# Side-chain requirements for a minibinder against an Imm33 domain protein

The binding site on this Imm33 domain-containing immunity protein, from an unclassified Frondihabitans, mixes aromatic and aliphatic side chains with acidic and polar ones. A binder has to cover the nonpolar surface while leaving the neighboring carboxylates either paired or in water. All structures and binding outcomes here come from computational prediction, and none has been measured.

Target sequence: MTTEFIRHAGDSLASTRILDGSSPLGWAFREAPVAPEDNGWRFLSQDDNETFINTPGNIRVADFNAVAEIEPAVIAIYGFPVGTDLTFVIEPSGARKFVDNTTREEVALPYLP

Starting binder sequence: NMSLEELIAAIMRILAARIQRRWRRRERGEEDEEEEEEDEEIEEEEDKELEKLLEALSEKRREEEGKKKKKFKQ

Predicted structure:
Amino acid sequence: MTTEFIRHAGDSLASTRILDGSSPLGWAFREAPVAPEDNGWRFLSQDDNETFINTPGNIRVADFNAVAEIEPAVIAIYGFPVGTDLTFVIEPSGARKFVDNTTREEVALPYLP
Amino acid sequence: NMSLEELIAAIMRILAARIQRRWRRRERGEEDEEEEEEDEEIEEEEDKELEKLLEALSEKRREEEGKKKKKFKQ
Repeated sequence: MTTEFIRHAGDSLASTRILDGSSPLGWAFREAPVAPEDNGWRFLSQDDNETFINTPGNIRVADFNAVAEIEPAVIAIYGFPVGTDLTFVIEPSGARKFVDNTTREEVALPYLP
Repeated sequence: NMSLEELIAAIMRILAARIQRRWRRRERGEEDEEEEEEDEEIEEEEDKELEKLLEALSEKRREEEGKKKKKFKQ
């Protein structure tokens, strides 16, 4: 049973590197949903590049709560609007933060360590 | 007439291409109004194609479910 951090959170697109644990989250952005179950979130790993993204099978549909189980920090951004575009950083201390790619400022997330 | 697998692959190819275009804009780190407008035009056309593909996918899934029920009852 997948932990349900957010009820009815829907599906996202995610790099297989995040889903299989080989590379951590690096980039999160929200675009317009293409289907009723799509919440618009797209998650890429720190190691993803253009070639990886263009390779069939490397981007998959994933339950948002499954992504949140791997990287809980995405719970804090779930409600951010379509158009959100964030870089994810894990500091040497282990502290996680998002930097807004439009404003270039750190996003205030009161519950992130 | 596309198979279930071919329909899924076609949908994912379009969605991955959107991610790639966004990745490219982010990687360059500059504001480019003309490139953004071109991507928006592409994505408008992609939306029409996605609607057709998603509708075809839904229809194909109903056909596959119907075949399973018929075969199961035999």

The 74-residue minibinder meets the target mainly through its first helix. Each mutant carries substitutions in the binder and is compared with the baseline, the best design up to that point.

## 1. Positions 12 and 15

The first mutant has arginine in place of Met12 and methionine in place of Leu15. Met12 rests against the target's Arg60, and Leu15 against its Leu13 and Val34. This variant is predicted to bind far worse, and no reliable complex emerges. Repulsion between two arginines or a poorer fit at position 15 could be responsible.

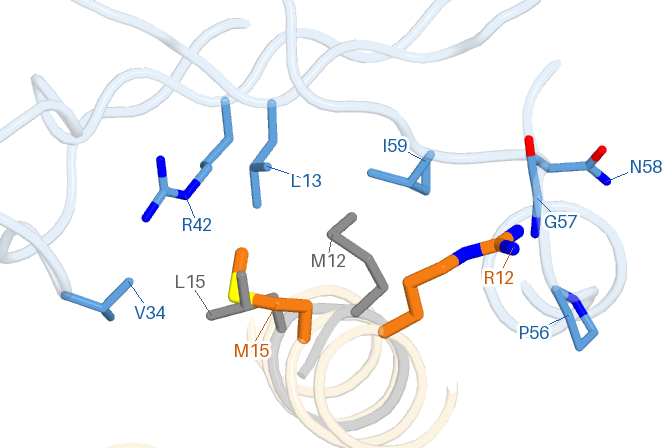
Arginine in place of Met12 and methionine in place of Leu15, overlaid near the target's Leu13, Val34 and Ile59, with old side chains gray, new ones orange and target residues blue. Dashes in these pictures mark polar contacts in a single prediction; the text follows the consensus of the predictions, so the two can differ.

## 2. Positions 20 and 22

Leucine in place of Gln20 accompanies glutamine in place of Arg22. Gln20 hydrogen-bonds to the target's Glu50 and touches its Asn54, while Arg22 lies on the target's Trp27 and Phe29 and forms a salt bridge with its Asp85. The mutant falls far below the baseline in prediction and has no settled binding mode. Glutamine cannot supply the salt bridge, a plausible cost, although leucine may also contribute.

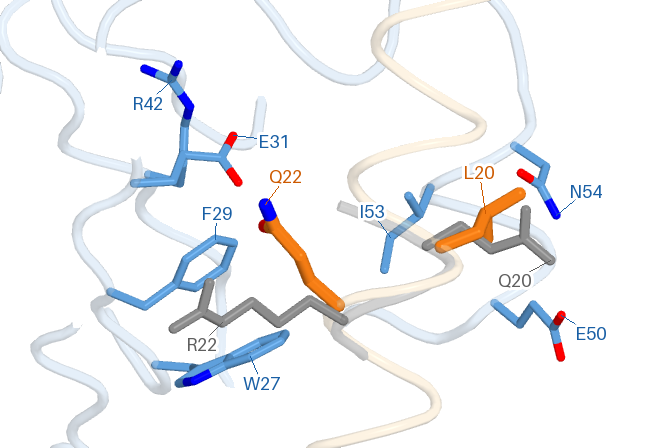
Leucine in place of Gln20 and glutamine in place of Arg22, overlaid near the target's Trp27, Phe29 and Glu50.

## 3. Position 18

This mutant has lysine in place of Arg18, which only grazes the target's Glu31 and Val34. The substitution strongly disfavors predicted binding and leaves the binder's placement uncertain. Charge is conserved, so arginine's reach or its guanidinium group may matter, but such light contacts do not explain the size of the loss.

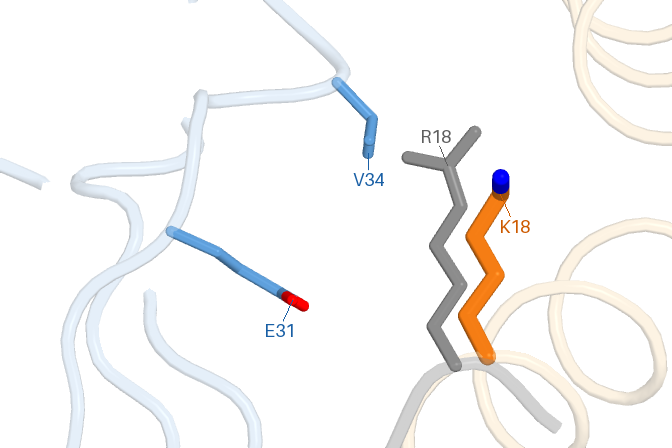
Lysine in place of Arg18, with the target's Glu31 and Val34.

## 4. Positions 69 and 71

Glycine in place of Lys69 is paired with asparagine in place of Lys71, both in the C-terminal loop and neither in steady contact with the target. The variant is expected to bind better, and both substitutions enter the baseline. The new residues make no lasting contact either, so the interface offers no explanation for the gain.

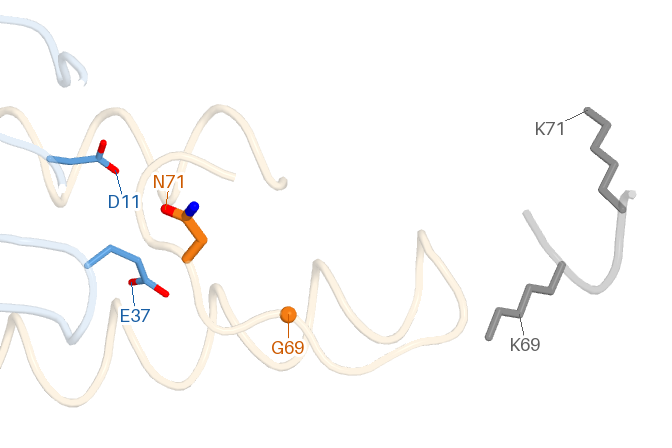
Glycine in place of Lys69 and asparagine in place of Lys71, with the target's Asp11 and Glu37.

## 5. Position 26

The next mutant has leucine in place of Arg26, which leans on the target's Trp27 and hydrogen-bonds to its Thr87. In the model it performs far worse than the baseline and finds no dependable orientation. Leucine offers neither a hydrogen-bond donor nor a cation for the indole ring, which suggests that nonpolar contact alone is insufficient here.

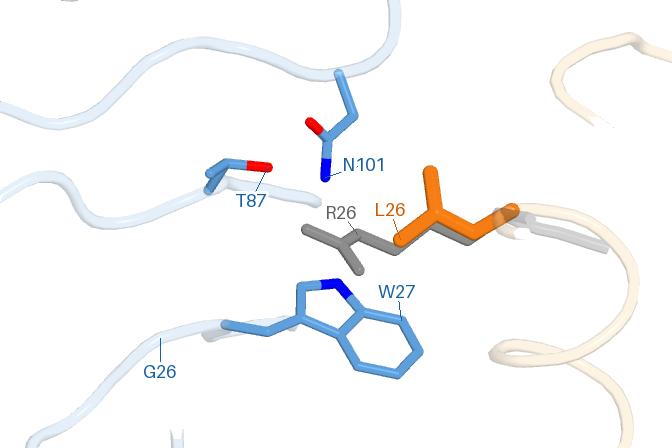
Leucine in place of Arg26, overlaid near the target's Trp27 and Thr87.

## 6. Positions 22 and 24

Tyrosine in place of Arg22 comes with lysine in place of Arg24. The two arginines form salt bridges with the target's Asp85 and Glu50, respectively. Together the substitutions sharply disfavor computed binding, and the complex is poorly defined. Lysine keeps its charge, so the neutral tyrosine is the likelier cause, though neither is tested alone.

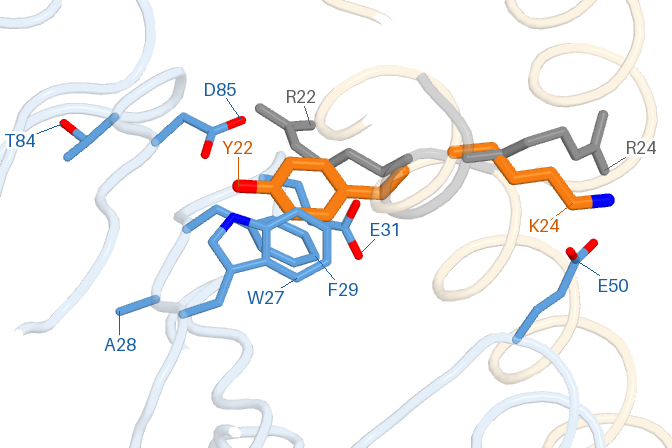
Tyrosine in place of Arg22 and lysine in place of Arg24, overlaid near the target's Trp27, Glu50 and Asp85.

## 7. Positions 19 and 20

This mutant carries glutamine in place of Ile19 and glycine in place of Gln20, the partner of the target's Glu50. Ile19 nestles among the target's Leu13, Phe29, Leu44 and Ile53. Predicted binding is much weaker, with no credible docked structure. Burying an amide among nonpolar groups is probably costly, and glycine may also loosen the helix.

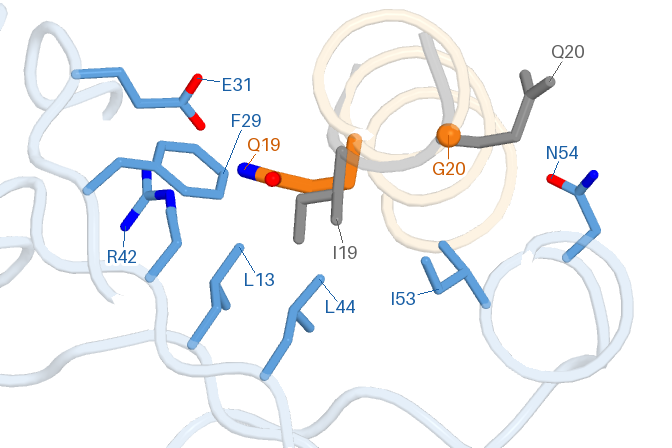
Glutamine in place of Ile19 and glycine in place of Gln20, overlaid near the target's Leu13, Phe29, Leu44 and Ile53.

## 8. Positions 20 and 26

Methionine in place of Gln20 is combined with tryptophan in place of Arg26. The old residues hydrogen-bond to the target's Glu50 and Thr87, respectively. The mutant is modelled to underperform the baseline by a wide margin and cannot be placed reliably. Losing Arg26 may be enough, as in mutant 5, but methionine's share is unknown.

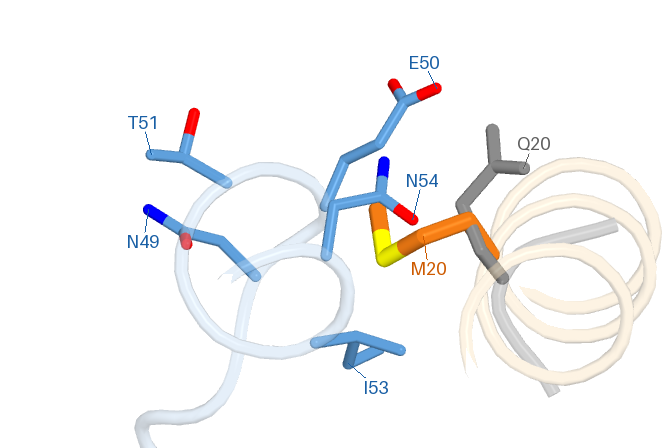
Methionine in place of Gln20, overlaid near the target's Glu50, Ile53 and Asn54.

## 9. Positions 16 and 50

Here the binder has proline in place of Ala16 and tyrosine in place of Leu50. Ala16 brushes the target's Ile53 and Ile59, and Leu50, on the second helix, now only skims its Val34. The pair strongly disfavors predicted binding and yields no clear arrangement. Proline lacks a backbone hydrogen-bond donor and may distort the binding helix, although an effect of tyrosine cannot be excluded.

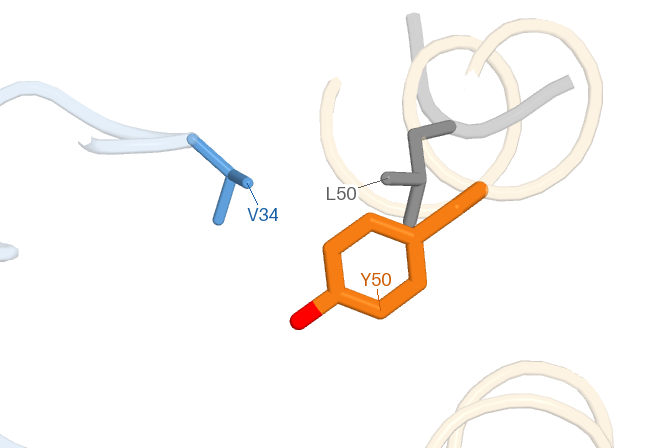
Tyrosine in place of Leu50, overlaid near the target's Val34.

## 10. Positions 12 and 18

Histidine in place of Met12 accompanies lysine in place of Arg18. In this baseline, Met12 contacts the target's Leu13 and Ile59, and Arg18 lightly meets its Val34. The variant is expected to bind far worse, and its position on the target is unresolved. The lysine causes a large loss by itself in mutant 3, so little can be concluded about histidine.

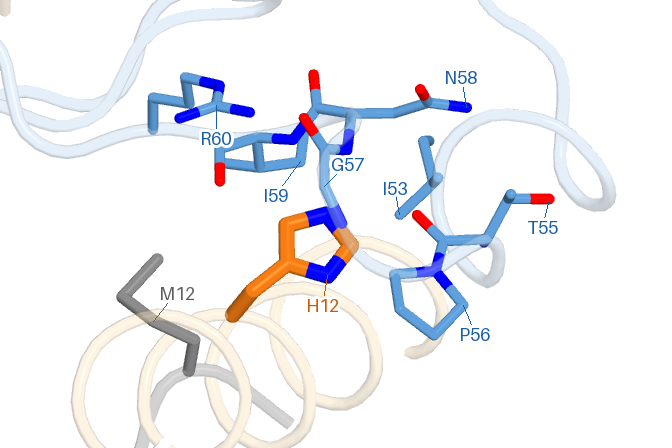
Histidine in place of Met12, with the target's Ile53, Ile59 and Arg60.

## 11. Positions 12 and 19

This mutant has isoleucine in place of Met12 and tyrosine in place of Ile19, both nonpolar residues that contact the target's Leu13 and its neighbors. It trails far behind the baseline in prediction, without a trustworthy complex. Tyrosine may be too large and polar for the space Ile19 fills, or the branched isoleucine may fit less well than flexible methionine.

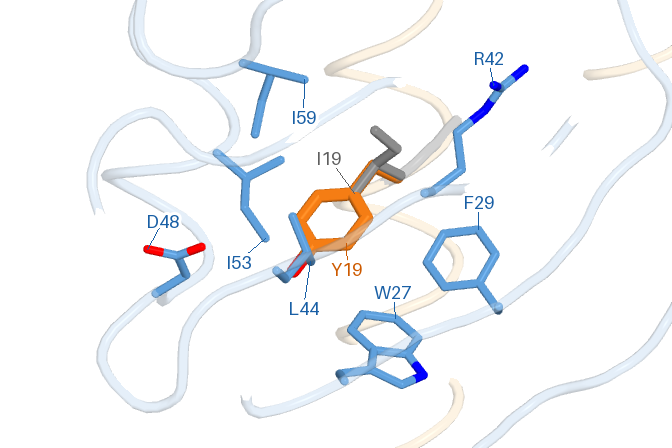
Tyrosine in place of Ile19, overlaid near the target's Phe29, Leu44 and Ile53.

## 12. Position 20

The only substitution is alanine in place of Gln20, which contacts the target's Glu50 and Asn54. It favors predicted binding and is carried into the baseline. Ala20 sits against the target's Ile53, and the binder's Ala16 now packs against the target's Ile59. The hydrogen bond to Glu50 appears dispensable, and a small, helix-favoring residue may let the helix seat more closely. The earlier leucine, glycine and methionine lack one or other of these properties, but each came with a second substitution.

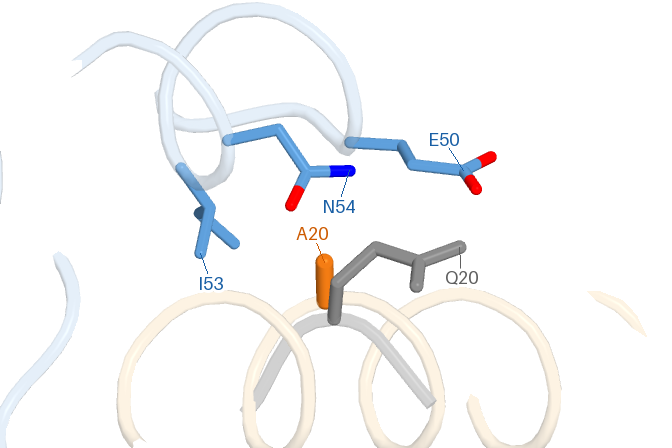
Alanine in place of Gln20, with the target's Glu50, Ile53 and Asn54.

## 13. Positions 13 and 73

Glutamine in place of Arg13 is paired with phenylalanine in place of Lys73; neither old residue holds a steady target contact. The variant is predicted to bind about equally, and the baseline is retained. Gln13 grazes the target's Asn54 and Pro56, while Phe73 settles on its Asp11, Val34, Ala35, Asp38 and Val61. The binder's Asn71 also reaches the target's Glu37. These contacts bring no net gain, perhaps because ordering a flexible tail offsets them.

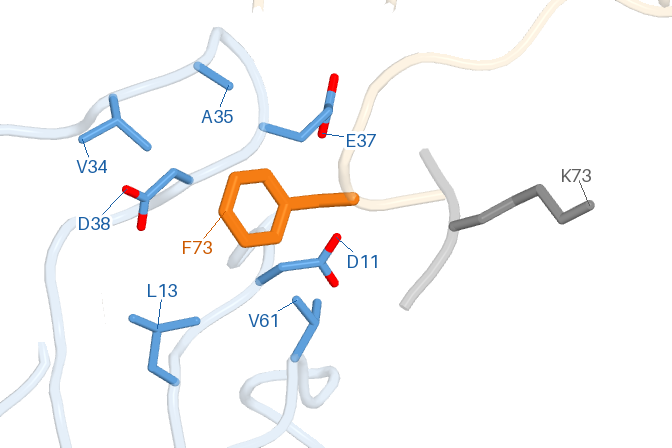
Phenylalanine in place of Lys73, with the target's Asp11, Val34, Ala35, Asp38 and Val61.

## 14. Positions 22 and 54

This mutant carries tryptophan in place of Arg22 and isoleucine in place of Leu54. Arg22 spans the target's Trp27, Phe29 and Asp85, and Leu54 rests on its Val34. The model puts it far below the baseline and gives no convincing bound structure. Like glutamine and tyrosine, tryptophan cannot form the salt bridge, a shared defect that points to Arg22 without isolating it.

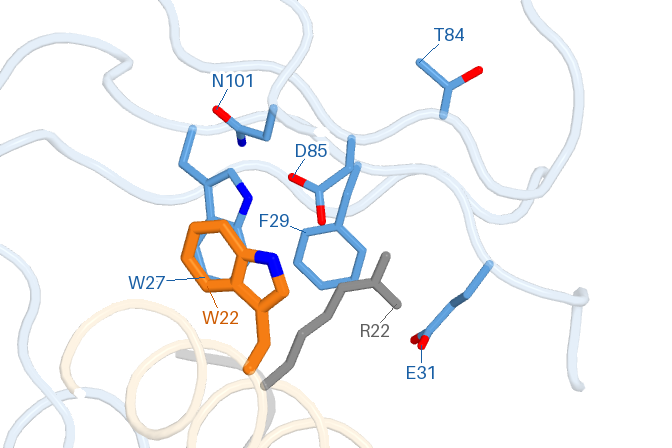
Tryptophan in place of Arg22, overlaid near the target's Trp27, Phe29 and Asp85.

## 15. Positions 20 and 74

Glutamate in place of Ala20 comes with asparagine in place of Gln74. Ala20 packs against the target's Ile53, and Gln74 makes slight contact with its Val61. The combination heavily disfavors computed binding. Glu20 keeps the Ile53 contact but presses against the target's Glu50, while Asn74 has no stable partner. Repulsion between the carboxylates is the likeliest cause.

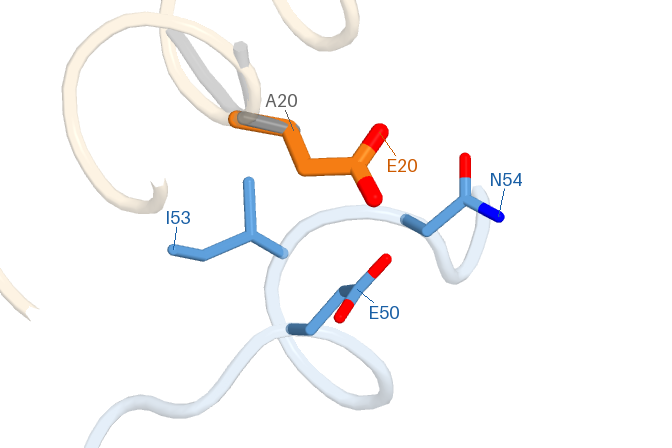
Glutamate in place of Ala20, with the target's Glu50, Ile53 and Asn54.

## 16. Position 16

This mutant has phenylalanine in place of Ala16, which lies against the target's Ile59. It is predicted to bind far worse, and no consistent complex forms. The helix probably passes too close to the target here to admit a ring.

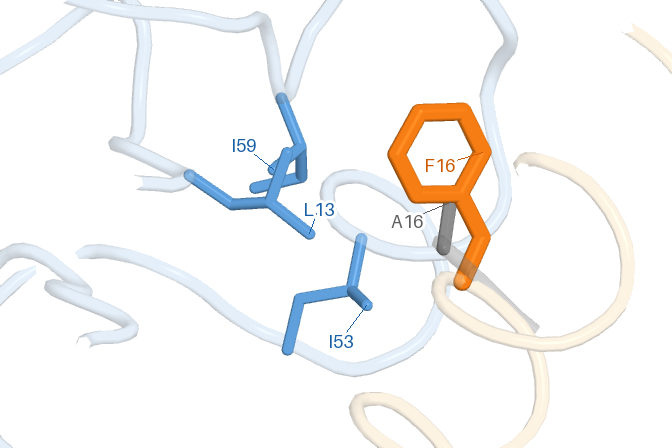
Phenylalanine in place of Ala16, with the target's Leu13, Ile53 and Ile59.

## What the target asks of a binder

The best design is mutant 12, with alanine in place of Gln20, glycine in place of Lys69 and asparagine in place of Lys71. It is predicted to bind far better than the starting design, with a confidently modelled interface.

Final binder sequence: NMSLEELIAAIMRILAARIARRWRRRERGEEDEEEEEEDEEIEEEEDKELEKLLEALSEKRREEEGKKGKNFKQ

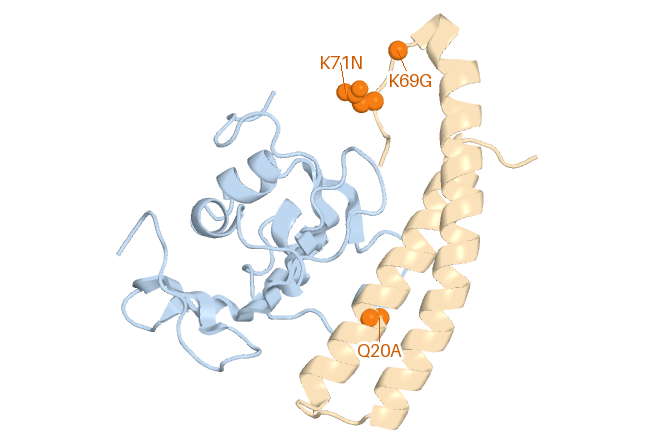
The final complex, with the target pale blue, the binder pale orange and side chains that differ from the start as orange spheres.

The predictions favor a helix with a nonpolar core. The binder's Ile19 lies among the target's Leu13, Phe29, Arg42, Leu44 and Ile53, while Met12, Leu15 and Leu54 cover the adjoining surface from the target's Ile59 to its Val34. Alanines at binder positions 16 and 20 suit the close approach to the target's Ile59 and Ile53. The binder's Trp23, never varied, contacts the target's Trp27, Asn49, Glu50 and Ile53 and hydrogen-bonds to the backbone of its Asp48.

Beside this core, the predictions favor arginines. The binder's Arg22 and Arg26 both lie on the target's Trp27 and reach its Asp85 and Thr87, respectively, while Arg24 pairs with its Glu50. Single substitutions support keeping Arg26 and the lightly contacting Arg18; the evidence for Arg22, Arg24 and the aliphatic residues comes from double mutants.

The models argue against a bulky residue at binder position 16 and, less directly, against an acid at 20, a polar or large residue at 19, and proline within the binding helix. Additional contacts from the tail do not by themselves ensure better predicted binding.